# Tuning a nanobody against a Nitrosomonas helix-turn-helix protein

The starting design is a nanobody of 117 residues that sits across the helices and a connecting loop of its target, an HTH cro/C1-type domain-containing protein from Nitrosomonas. Nothing here is measured: the complexes are computed models, and each effect on binding is estimated from their interfaces.

Target sequence: MLTEYGRLIRESRLEIGETLMSMATHMKENLSYLSGIETGRIAADDLVITKTHKFFLLRGLNLDIDLMLRLAKKKNDTFKDSLLFKR

Starting nanobody: QVQLQESGGGLVQAGGSLRLSCAASGSTGSISSMGWYRQAPGKQRELVAVIYSGSIEYADSVKGRFTISRDNAKNTVYLQMDSLRPEDTAVYYCNAGIKNTPGLQYWGQGTQVTVSS

Backbone model:
Amino acid sequence: MLTEYGRLIRESRLEIGETLMSMATHMKENLSYLSGIETGRIAADDLVITKTHKFFLLRGLNLDIDLMLRLAKKKNDTFKDSLLFKR
Amino acid sequence: QVQLQESGGGLVQAGGSLRLSCAASGSTGSISSMGWYRQAPGKQRELVAVIYSGSIEYADSVKGRFTISRDNAKNTVYLQMDSLRPEDTAVYYCNAGIKNTPGLQYWGQGTQVTVSS
Repeated sequence: MLTEYGRLIRESRLEIGETLMSMATHMKENLSYLSGIETGRIAADDLVITKTHKFFLLRGLNLDIDLMLRLAKKKNDTFKDSLLFKR
Repeated sequence: QVQLQESGGGLVQAGGSLRLSCAASGSTGSISSMGWYRQAPGKQRELVAVIYSGSIEYADSVKGRFTISRDNAKNTVYLQMDSLRPEDTAVYYCNAGIKNTPGLQYWGQGTQVTVSS
């Protein structure tokens, strides 16, 4: 089950055509660590969020880091996708 | 909708300087970040610099030579390019990321920078 942060990261990663393994390789992060973050088993800290943001920037995807930070800090949220992905 | 207009490109000798500007118009309150990418002929587009939430990222190839800055009142981002090299020759594109909308971003039409040896 994906958290809202995990869904954002997965959808963004798929948008740019990266597997979780290739992302882990480029970020120099452990694959199971990134998988844990994406699935909500591991909380993303500010450092990995910043590295993740830079990973996307380098690949031409300019994500809103304030949104990333807010989603990573949410608990028990069933946020509706229509509000998040509108526009 | 956000529209981006670049200016300041041109021809310059190696070792010279140029300053690029990018003015944003339209729904500028929705902008979360602004920056610059570049694309040389036959190469993929690459990051140059981006400014967001008081933070700045530079590509390694331009650190110490290029400076990004932003005038929030004018919704304008600048790229000061010093110590220019022939390898910096490219079309430079302004880029704006959008608040709260995953993956939404806007691009300018680009401005040519040509650095002669």

Residues are numbered straight along each chain, without an antibody numbering scheme. The nanobody's framework and CDR2 lie against the target helix bearing His53, Lys54, Leu57 and Leu58. CDR1 and CDR3 meet the target loop from Gly60 to Asp64, and CDR3 reaches on toward Leu8, Leu67 and Arg70. Every change below is made in the nanobody, on the best design so far.

## 1. What do S53L and Y106F do together?

Ser53 in CDR2 hydrogen-bonds to the target's Asp66, while Tyr106 in CDR3 has no lasting contact. With both changed, predicted binding is weaker. Leu53 only grazes Asp66, and Phe106 stays out of contact. Leucine has no hydroxyl to offer the carboxylate, which is the likeliest cost.

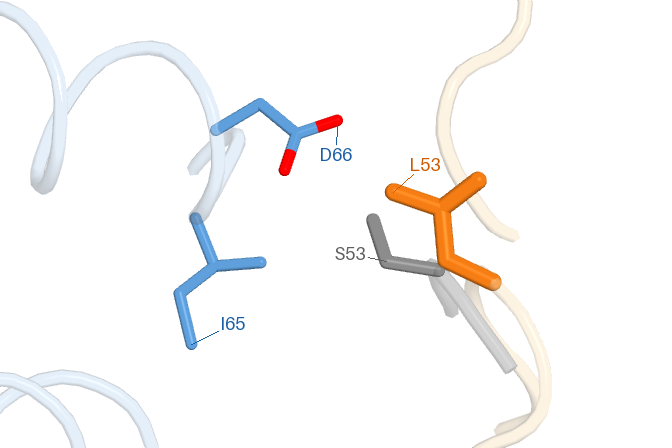
S53L beside the target's Ile65 and Asp66, with the old side chain in gray, the new one in orange and target residues in blue. Throughout, dashed lines are the polar contacts of just the one model drawn; only those that persist from model to model count as bonds in the text.

## 2. How does arginine fare at position 98?

Ile98 in CDR3 just brushes the target's Asp64. The change I98R reduces predicted binding. Arg98 could in principle pair with that acid, but it forms no salt bridge and remains at the fringe. The contacts do not explain the loss.

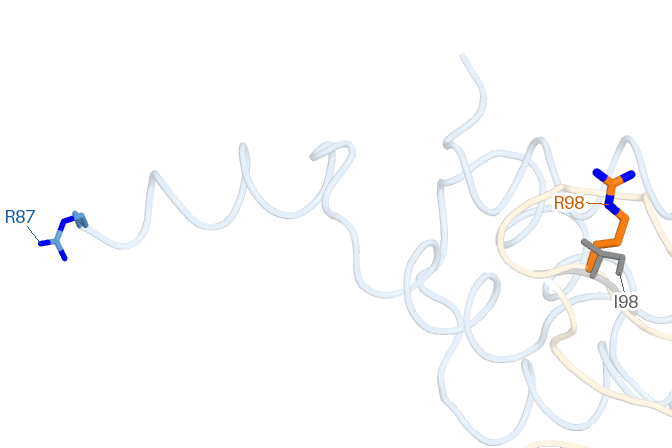
I98R, shown with the target's Arg87.

## 3. What happens with tyrosine at position 53?

S53Y replaces the serine that bonds to the target's Asp66, and predicted binding is weaker. Tyr53 finds no stable contact. It still has a hydroxyl, but at the far end of a ring, probably too far out to take over the bond.

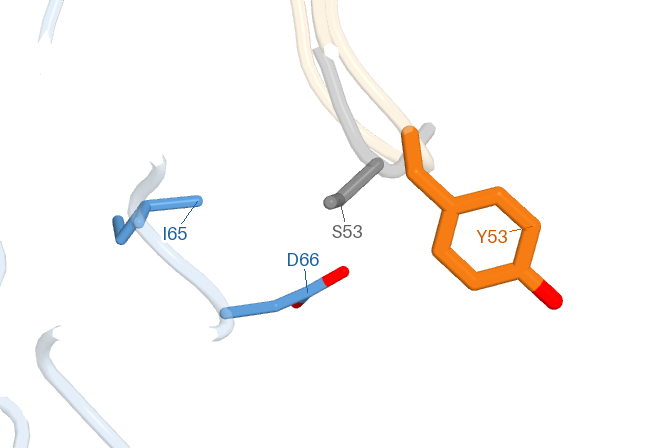
S53Y near the target's Ile65 and Asp66.

## 4. How does CDR3 respond to G97L and L104I?

Gly97 lightly touches the target's Asn62, and Leu104 has no consistent partner. Predicted binding falls sharply with this pair. Leu97 packs against Asn62, Leu63 and Asp64, while Ile104 stays clear. The nanobody's Tyr52 gains the target's Leu57, but its Ser32 loses Asp64. Added bulk against this largely polar loop may shift the fit, though the two changes cannot be separated.

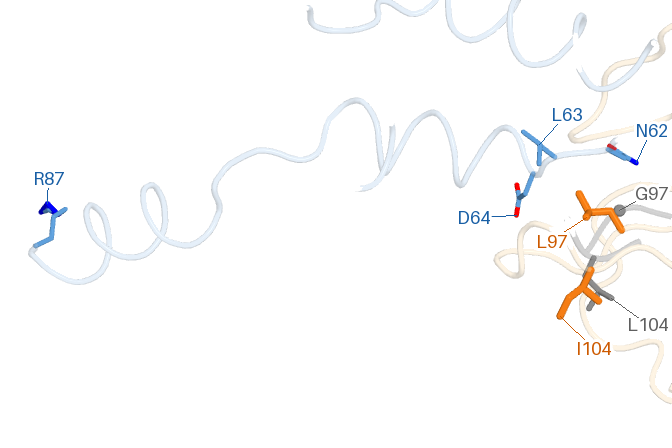
G97L and L104I with the target's Asn62, Leu63, Asp64 and Arg87.

## 5. What comes of the acidic pair Y52E and T101D?

Tyr52 in CDR2 rests on the target's His53 and Ile65, and Thr101 in CDR3 skims Leu67. Predicted binding is much weaker. The variant has no reliable modelled position on the target, so its contacts cannot be read. Losing a packing ring and adding negative charge near the target's Asp64 and Asp66 are both plausible causes.

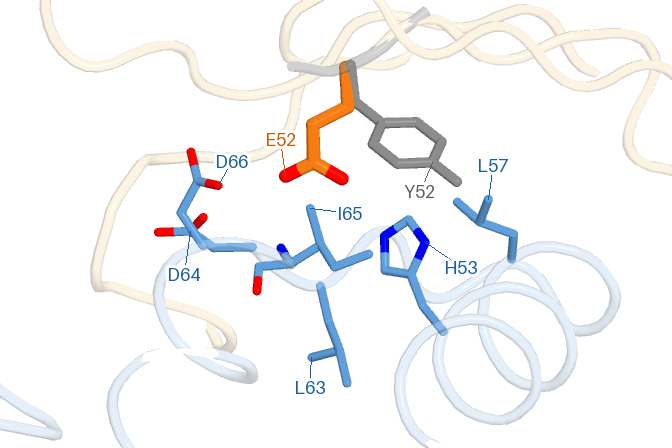
Y52E, with the variant laid onto the earlier design's pose, among the target's His53, Leu57 and Leu63 to Asp66.

## 6. Does S30D make a difference?

Ser30 in CDR1 has no regular contact with the target. After S30D, predicted binding is essentially unchanged. Asp30 finds no partner either, so the charge presumably faces solvent. The starting design stays in place.

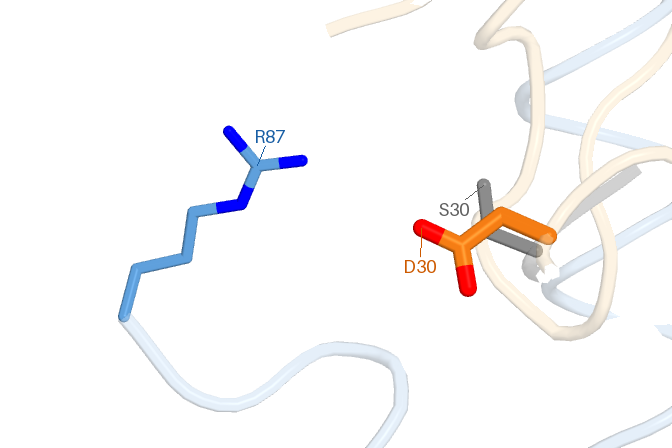
S30D, shown with the target's Arg87.

## 7. What do the smaller residues of N95S and Q105G do?

In CDR3, Asn95 hydrogen-bonds to the target's Asn62, while Gln105 bonds to the backbone of Gly60 and Asn62 and lies against Leu61. Shortening both greatly reduces predicted binding. Ser95 hardly reaches Asn62, and Gly105 loses hold altogether. The nanobody's Leu104 picks up Leu61, but its Pro102 leaves Leu67. Two amides that gripped the target loop are gone, which probably accounts for the drop.

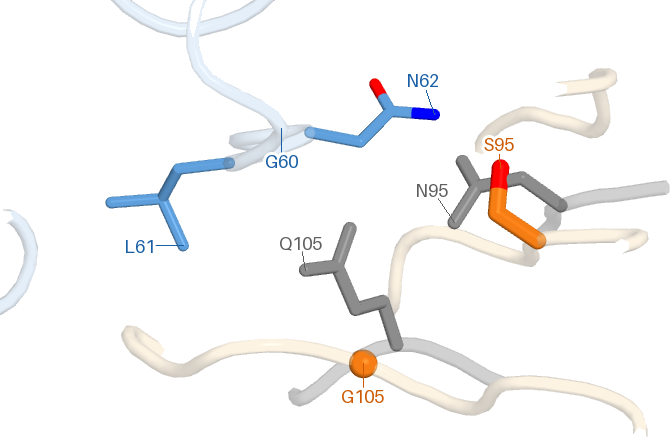
Q105G and N95S at the target's Gly60, Leu61 and Asn62.

## 8. How does a ring sit at position 100?

Asn100 in CDR3 hydrogen-bonds to the target's Arg70 and, through its backbone, to Asp64. With N100Y, predicted binding is weaker. The backbone bond survives, as it needs no particular side chain, but the Arg70 bond disappears. The short amide seems better placed to accept it.

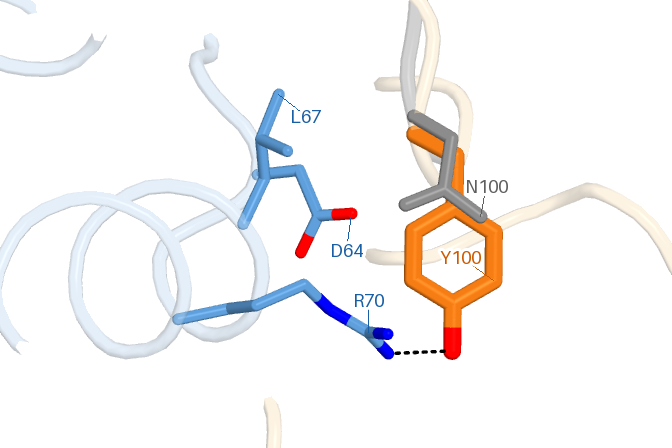
N100Y with the target's Asp64, Leu67 and Arg70.

## 9. What follows from Y52F and P102K?

Tyr52 lies against the target's His53 and Ile65, and Pro102 in CDR3 against Leu8, Leu67 and Phe85. Predicted binding is stronger, and this becomes the best design so far, with both changes carried forward. Phe52 keeps the same packing, suggesting the hydroxyl is dispensable. Lys102 gives up Leu67 and Phe85 but retains Leu8 and forms a salt bridge with Glu11. That bridge may help, although either change could be behind the gain.

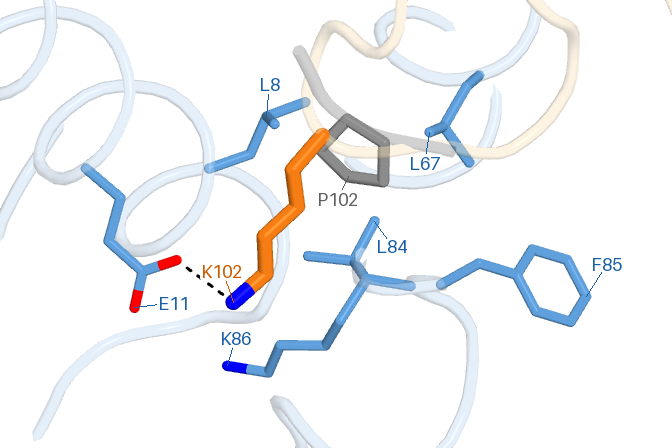
P102K among the target's Leu8, Glu11, Leu67, Leu84, Phe85 and Lys86.

## 10. What do serines do at positions 103 and 104?

Gly103 in CDR3 grazes the target's Leu61 and Leu63, while Leu104 has no firm contact. G103S with L104S lowers predicted binding. Ser103 only brushes Glu15 and Leu61, and Ser104 finds no partner. These contacts explain little, so the cause may lie in the shape of CDR3.

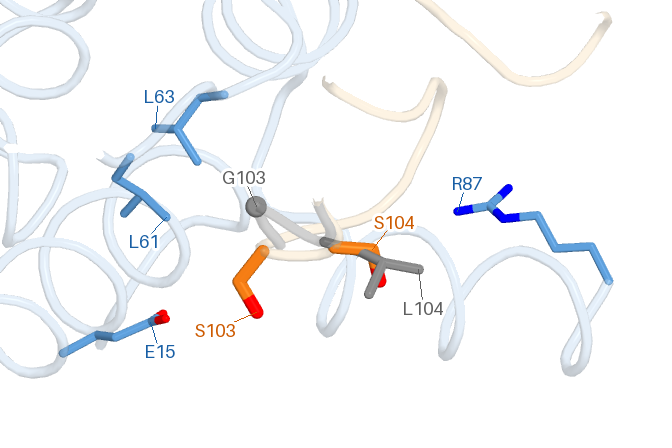
G103S and L104S with the target's Glu15, Leu61, Leu63 and Arg87.

## 11. How do the longer side chains of N95Q and T101M fit?

Asn95 bonds to the target's Asn62, and Thr101 is in slight contact with Leu67. Predicted binding comes out far weaker. Yet Gln95 keeps the Asn62 bond, packs against that residue and adds a bond to the Gly60 backbone, while Met101 drifts out of contact. The longer amide may crowd the site, but the contacts alone do not account for the result.

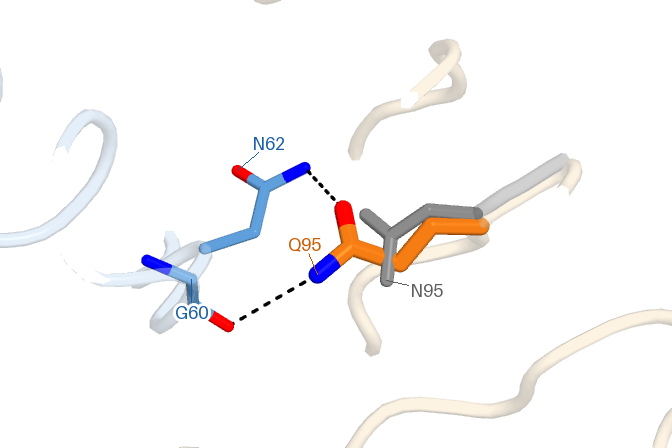
N95Q beside the target's Gly60 and Asn62.

## 12. What is the effect of S33T with L104Y?

Ser33 in CDR1 hydrogen-bonds to the target's Asn62, and Leu104 has no settled contact. The pair causes a large drop in predicted binding. Thr33 keeps the bond, and Tyr104 gains no partner. Elsewhere, the nanobody's Tyr37 gains packing on the target's Leu57, but Ser32 loses Asp64 and Gln105 loses Leu61. Extra bulk at either position may loosen the fit around the target loop.

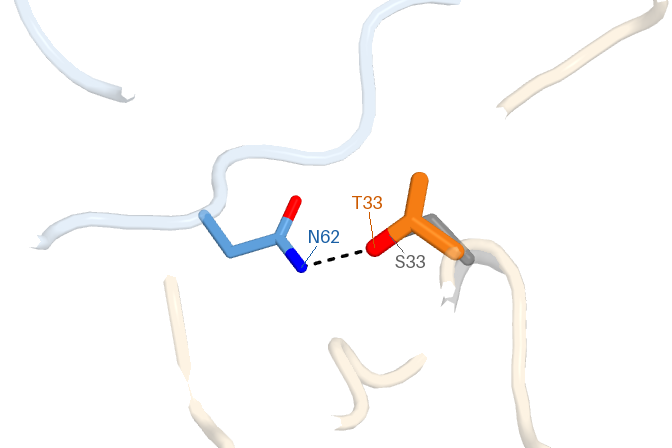
S33T next to the target's Asn62.

## 13. How does S53Y behave alongside A96S?

Ser53 bonds to the target's Asp66, and Ala96 in CDR3 just touches Asn62. Predicted binding is greatly reduced. This time Tyr53 hydrogen-bonds to Asp64 and packs against Ile65 and Asp66, while Ser96 remains marginal. The Asp66 hydrogen bond is again missing. The loss exceeds that in step 3, but the parent design also differs, so A96S cannot simply take the blame.

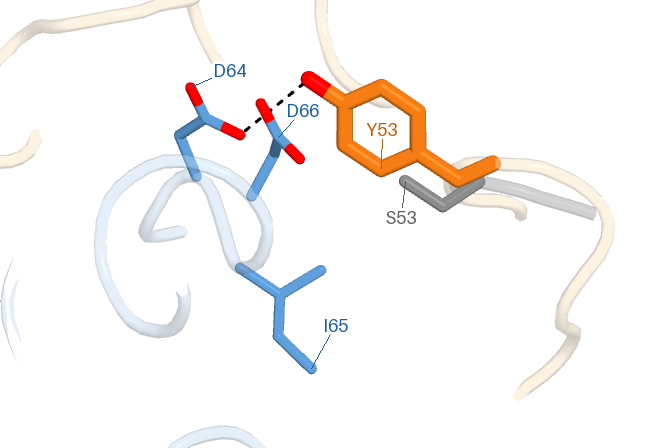
S53Y with the target's Asp64, Ile65 and Asp66.

## 14. What do V50L and S53V do to CDR2?

Val50 rests on the target's Leu57, and Ser53 bonds to Asp66. With these changes, predicted binding is weaker. Leu50 touches both Leu57 and Asn62, but Val53 loses contact. Packing also lapses between the nanobody's Ser32, Phe52 and Glu57 and the target's Asp64, Ile65 and Lys54, respectively. The larger leucine may nudge the surfaces apart, adding to the lost hydrogen bond.

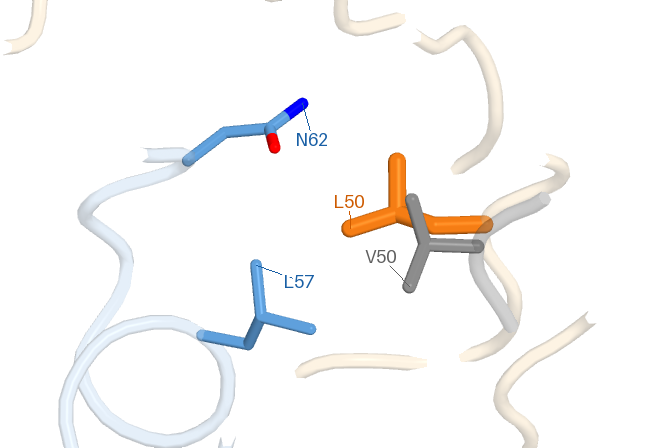
V50L beside the target's Leu57 and Asn62.

## 15. How do N100D and T101I play out?

Asn100 bonds to the target's Arg70 and, by its backbone, to Asp64, while Thr101 skims Leu67. Predicted binding is reduced. Asp100 keeps the backbone bond and makes a salt bridge with Arg70, but its charge also sits close to Asp64. Ile101 still only grazes Leu67. Repulsion between the acids may outweigh the bridge, though the isoleucine could contribute too.

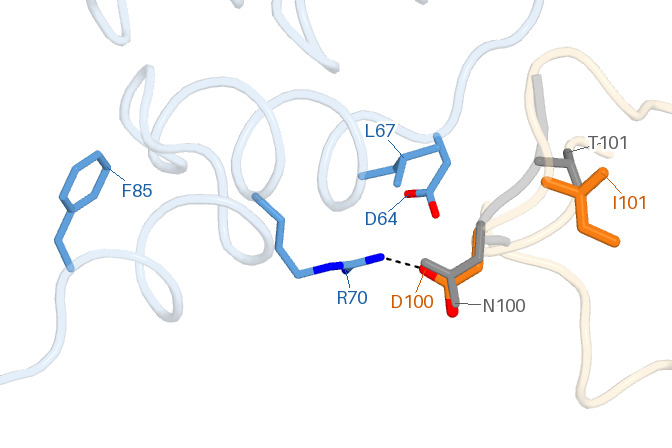
N100D and T101I with the target's Asp64, Leu67, Arg70 and Phe85.

## 16. What does phenylalanine do at position 102?

Lys102 lies against the target's Leu8 and pairs with Glu11. The single change K102F improves predicted binding and is kept in the best design so far. Phe102 gives up the salt bridge and packs against Arg7, Leu8, Leu67 and Leu71. Covering this mostly hydrophobic patch between helices appears to be worth more than the charge pair.

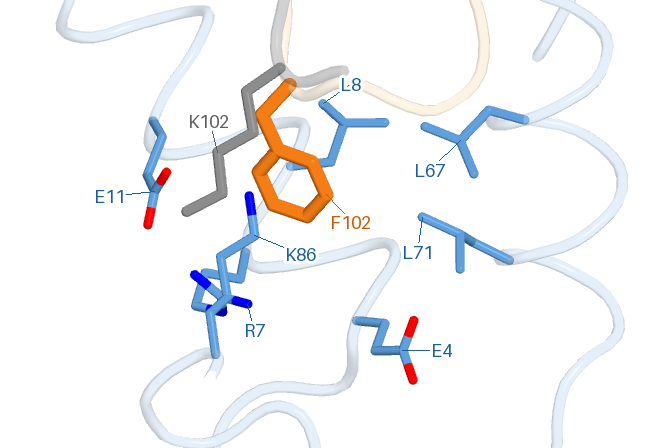
K102F among the target's Glu4, Arg7, Leu8, Glu11, Leu67, Leu71 and Lys86.

## 17. What results from F102Y and Q105R?

Phe102 contacts the target's Arg7, Leu8, Leu67 and Leu71, while Gln105 bonds to the Gly60 and Asn62 backbone and rests on Leu61. Predicted binding is much weaker. Tyr102 keeps Arg7 and Leu8 but trades Leu67 and Leu71 for Phe85. Arg105 retains Gly60 and Leu61 and gains a salt bridge with Glu15, yet loses the Asn62 bond. Both the displaced ring and the missing bond could be costly.

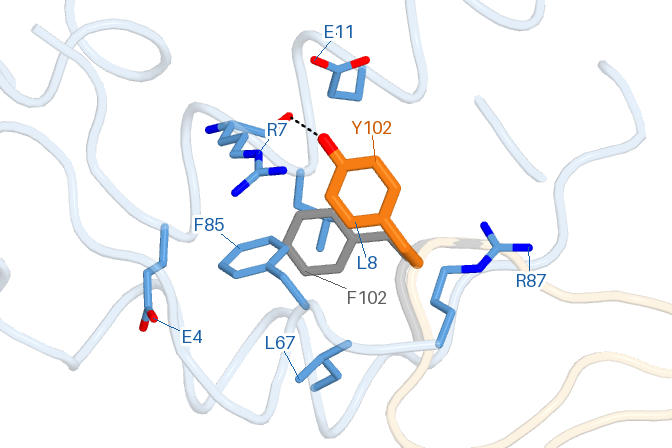
F102Y among the target's Glu4, Arg7, Leu8, Glu11, Leu67, Phe85 and Arg87.

## 18. How does histidine fare at position 95?

N95H alone replaces the asparagine that bonds to the target's Asn62. Predicted binding drops steeply, and the variant cannot be placed on the target with confidence. Together with steps 7 and 11, this suggests a site that needs asparagine's particular size and bonding geometry.

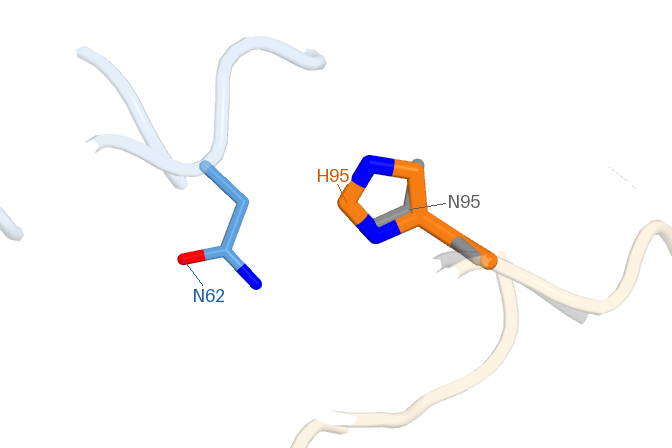
N95H beside the target's Asn62.

## What the target wants from a binder

The best design overall comes from step 16 and differs from the start by Y52F and P102F. Its predicted binding is stronger than the starting design's, and its interface is modelled with confidence.

Final nanobody: QVQLQESGGGLVQAGGSLRLSCAASGSTGSISSMGWYRQAPGKQRELVAVIFSGSIEYADSVKGRFTISRDNAKNTVYLQMDSLRPEDTAVYYCNAGIKNTFGLQYWGQGTQVTVSS

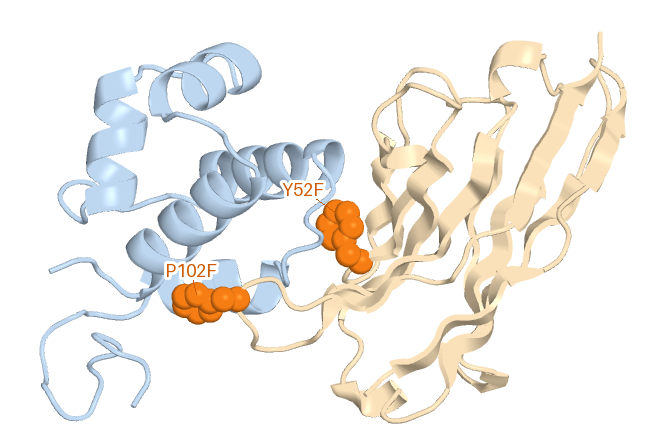
The final complex, with the target in pale blue, the nanobody in pale orange and the side chains that differ from the start as orange spheres.

The predictions favor hydrophobic rings at two nanobody positions. Phe102 covers the target's Arg7, Leu8, Leu67 and Leu71, and Phe52 lies on His53, Leu57 and Ile65, though its advantage over tyrosine is never tested alone. Along the helix bearing Leu57, the nanobody's Tyr37, Leu47 and Val50 add support, and its Glu57 pairs with the target's Lys54.

Around the target's loop, the predictions favor neutral polar side chains of the right length. The nanobody's Ser33, Asn95 and Gln105 converge on Asn62, its Ser53 bonds to Asp66, and its Asn100 links Asp64 and Arg70. Every variant that replaces one of these has weaker predicted binding, although many carry a second change.

They disfavor added bulk against that loop, acids near the target's Asp64 and Asp66, and trading an established hydrogen bond for a new salt bridge. Even nanobody residues that hardly touch the target, such as Ile98, deserve care, since a change there can still reduce predicted binding.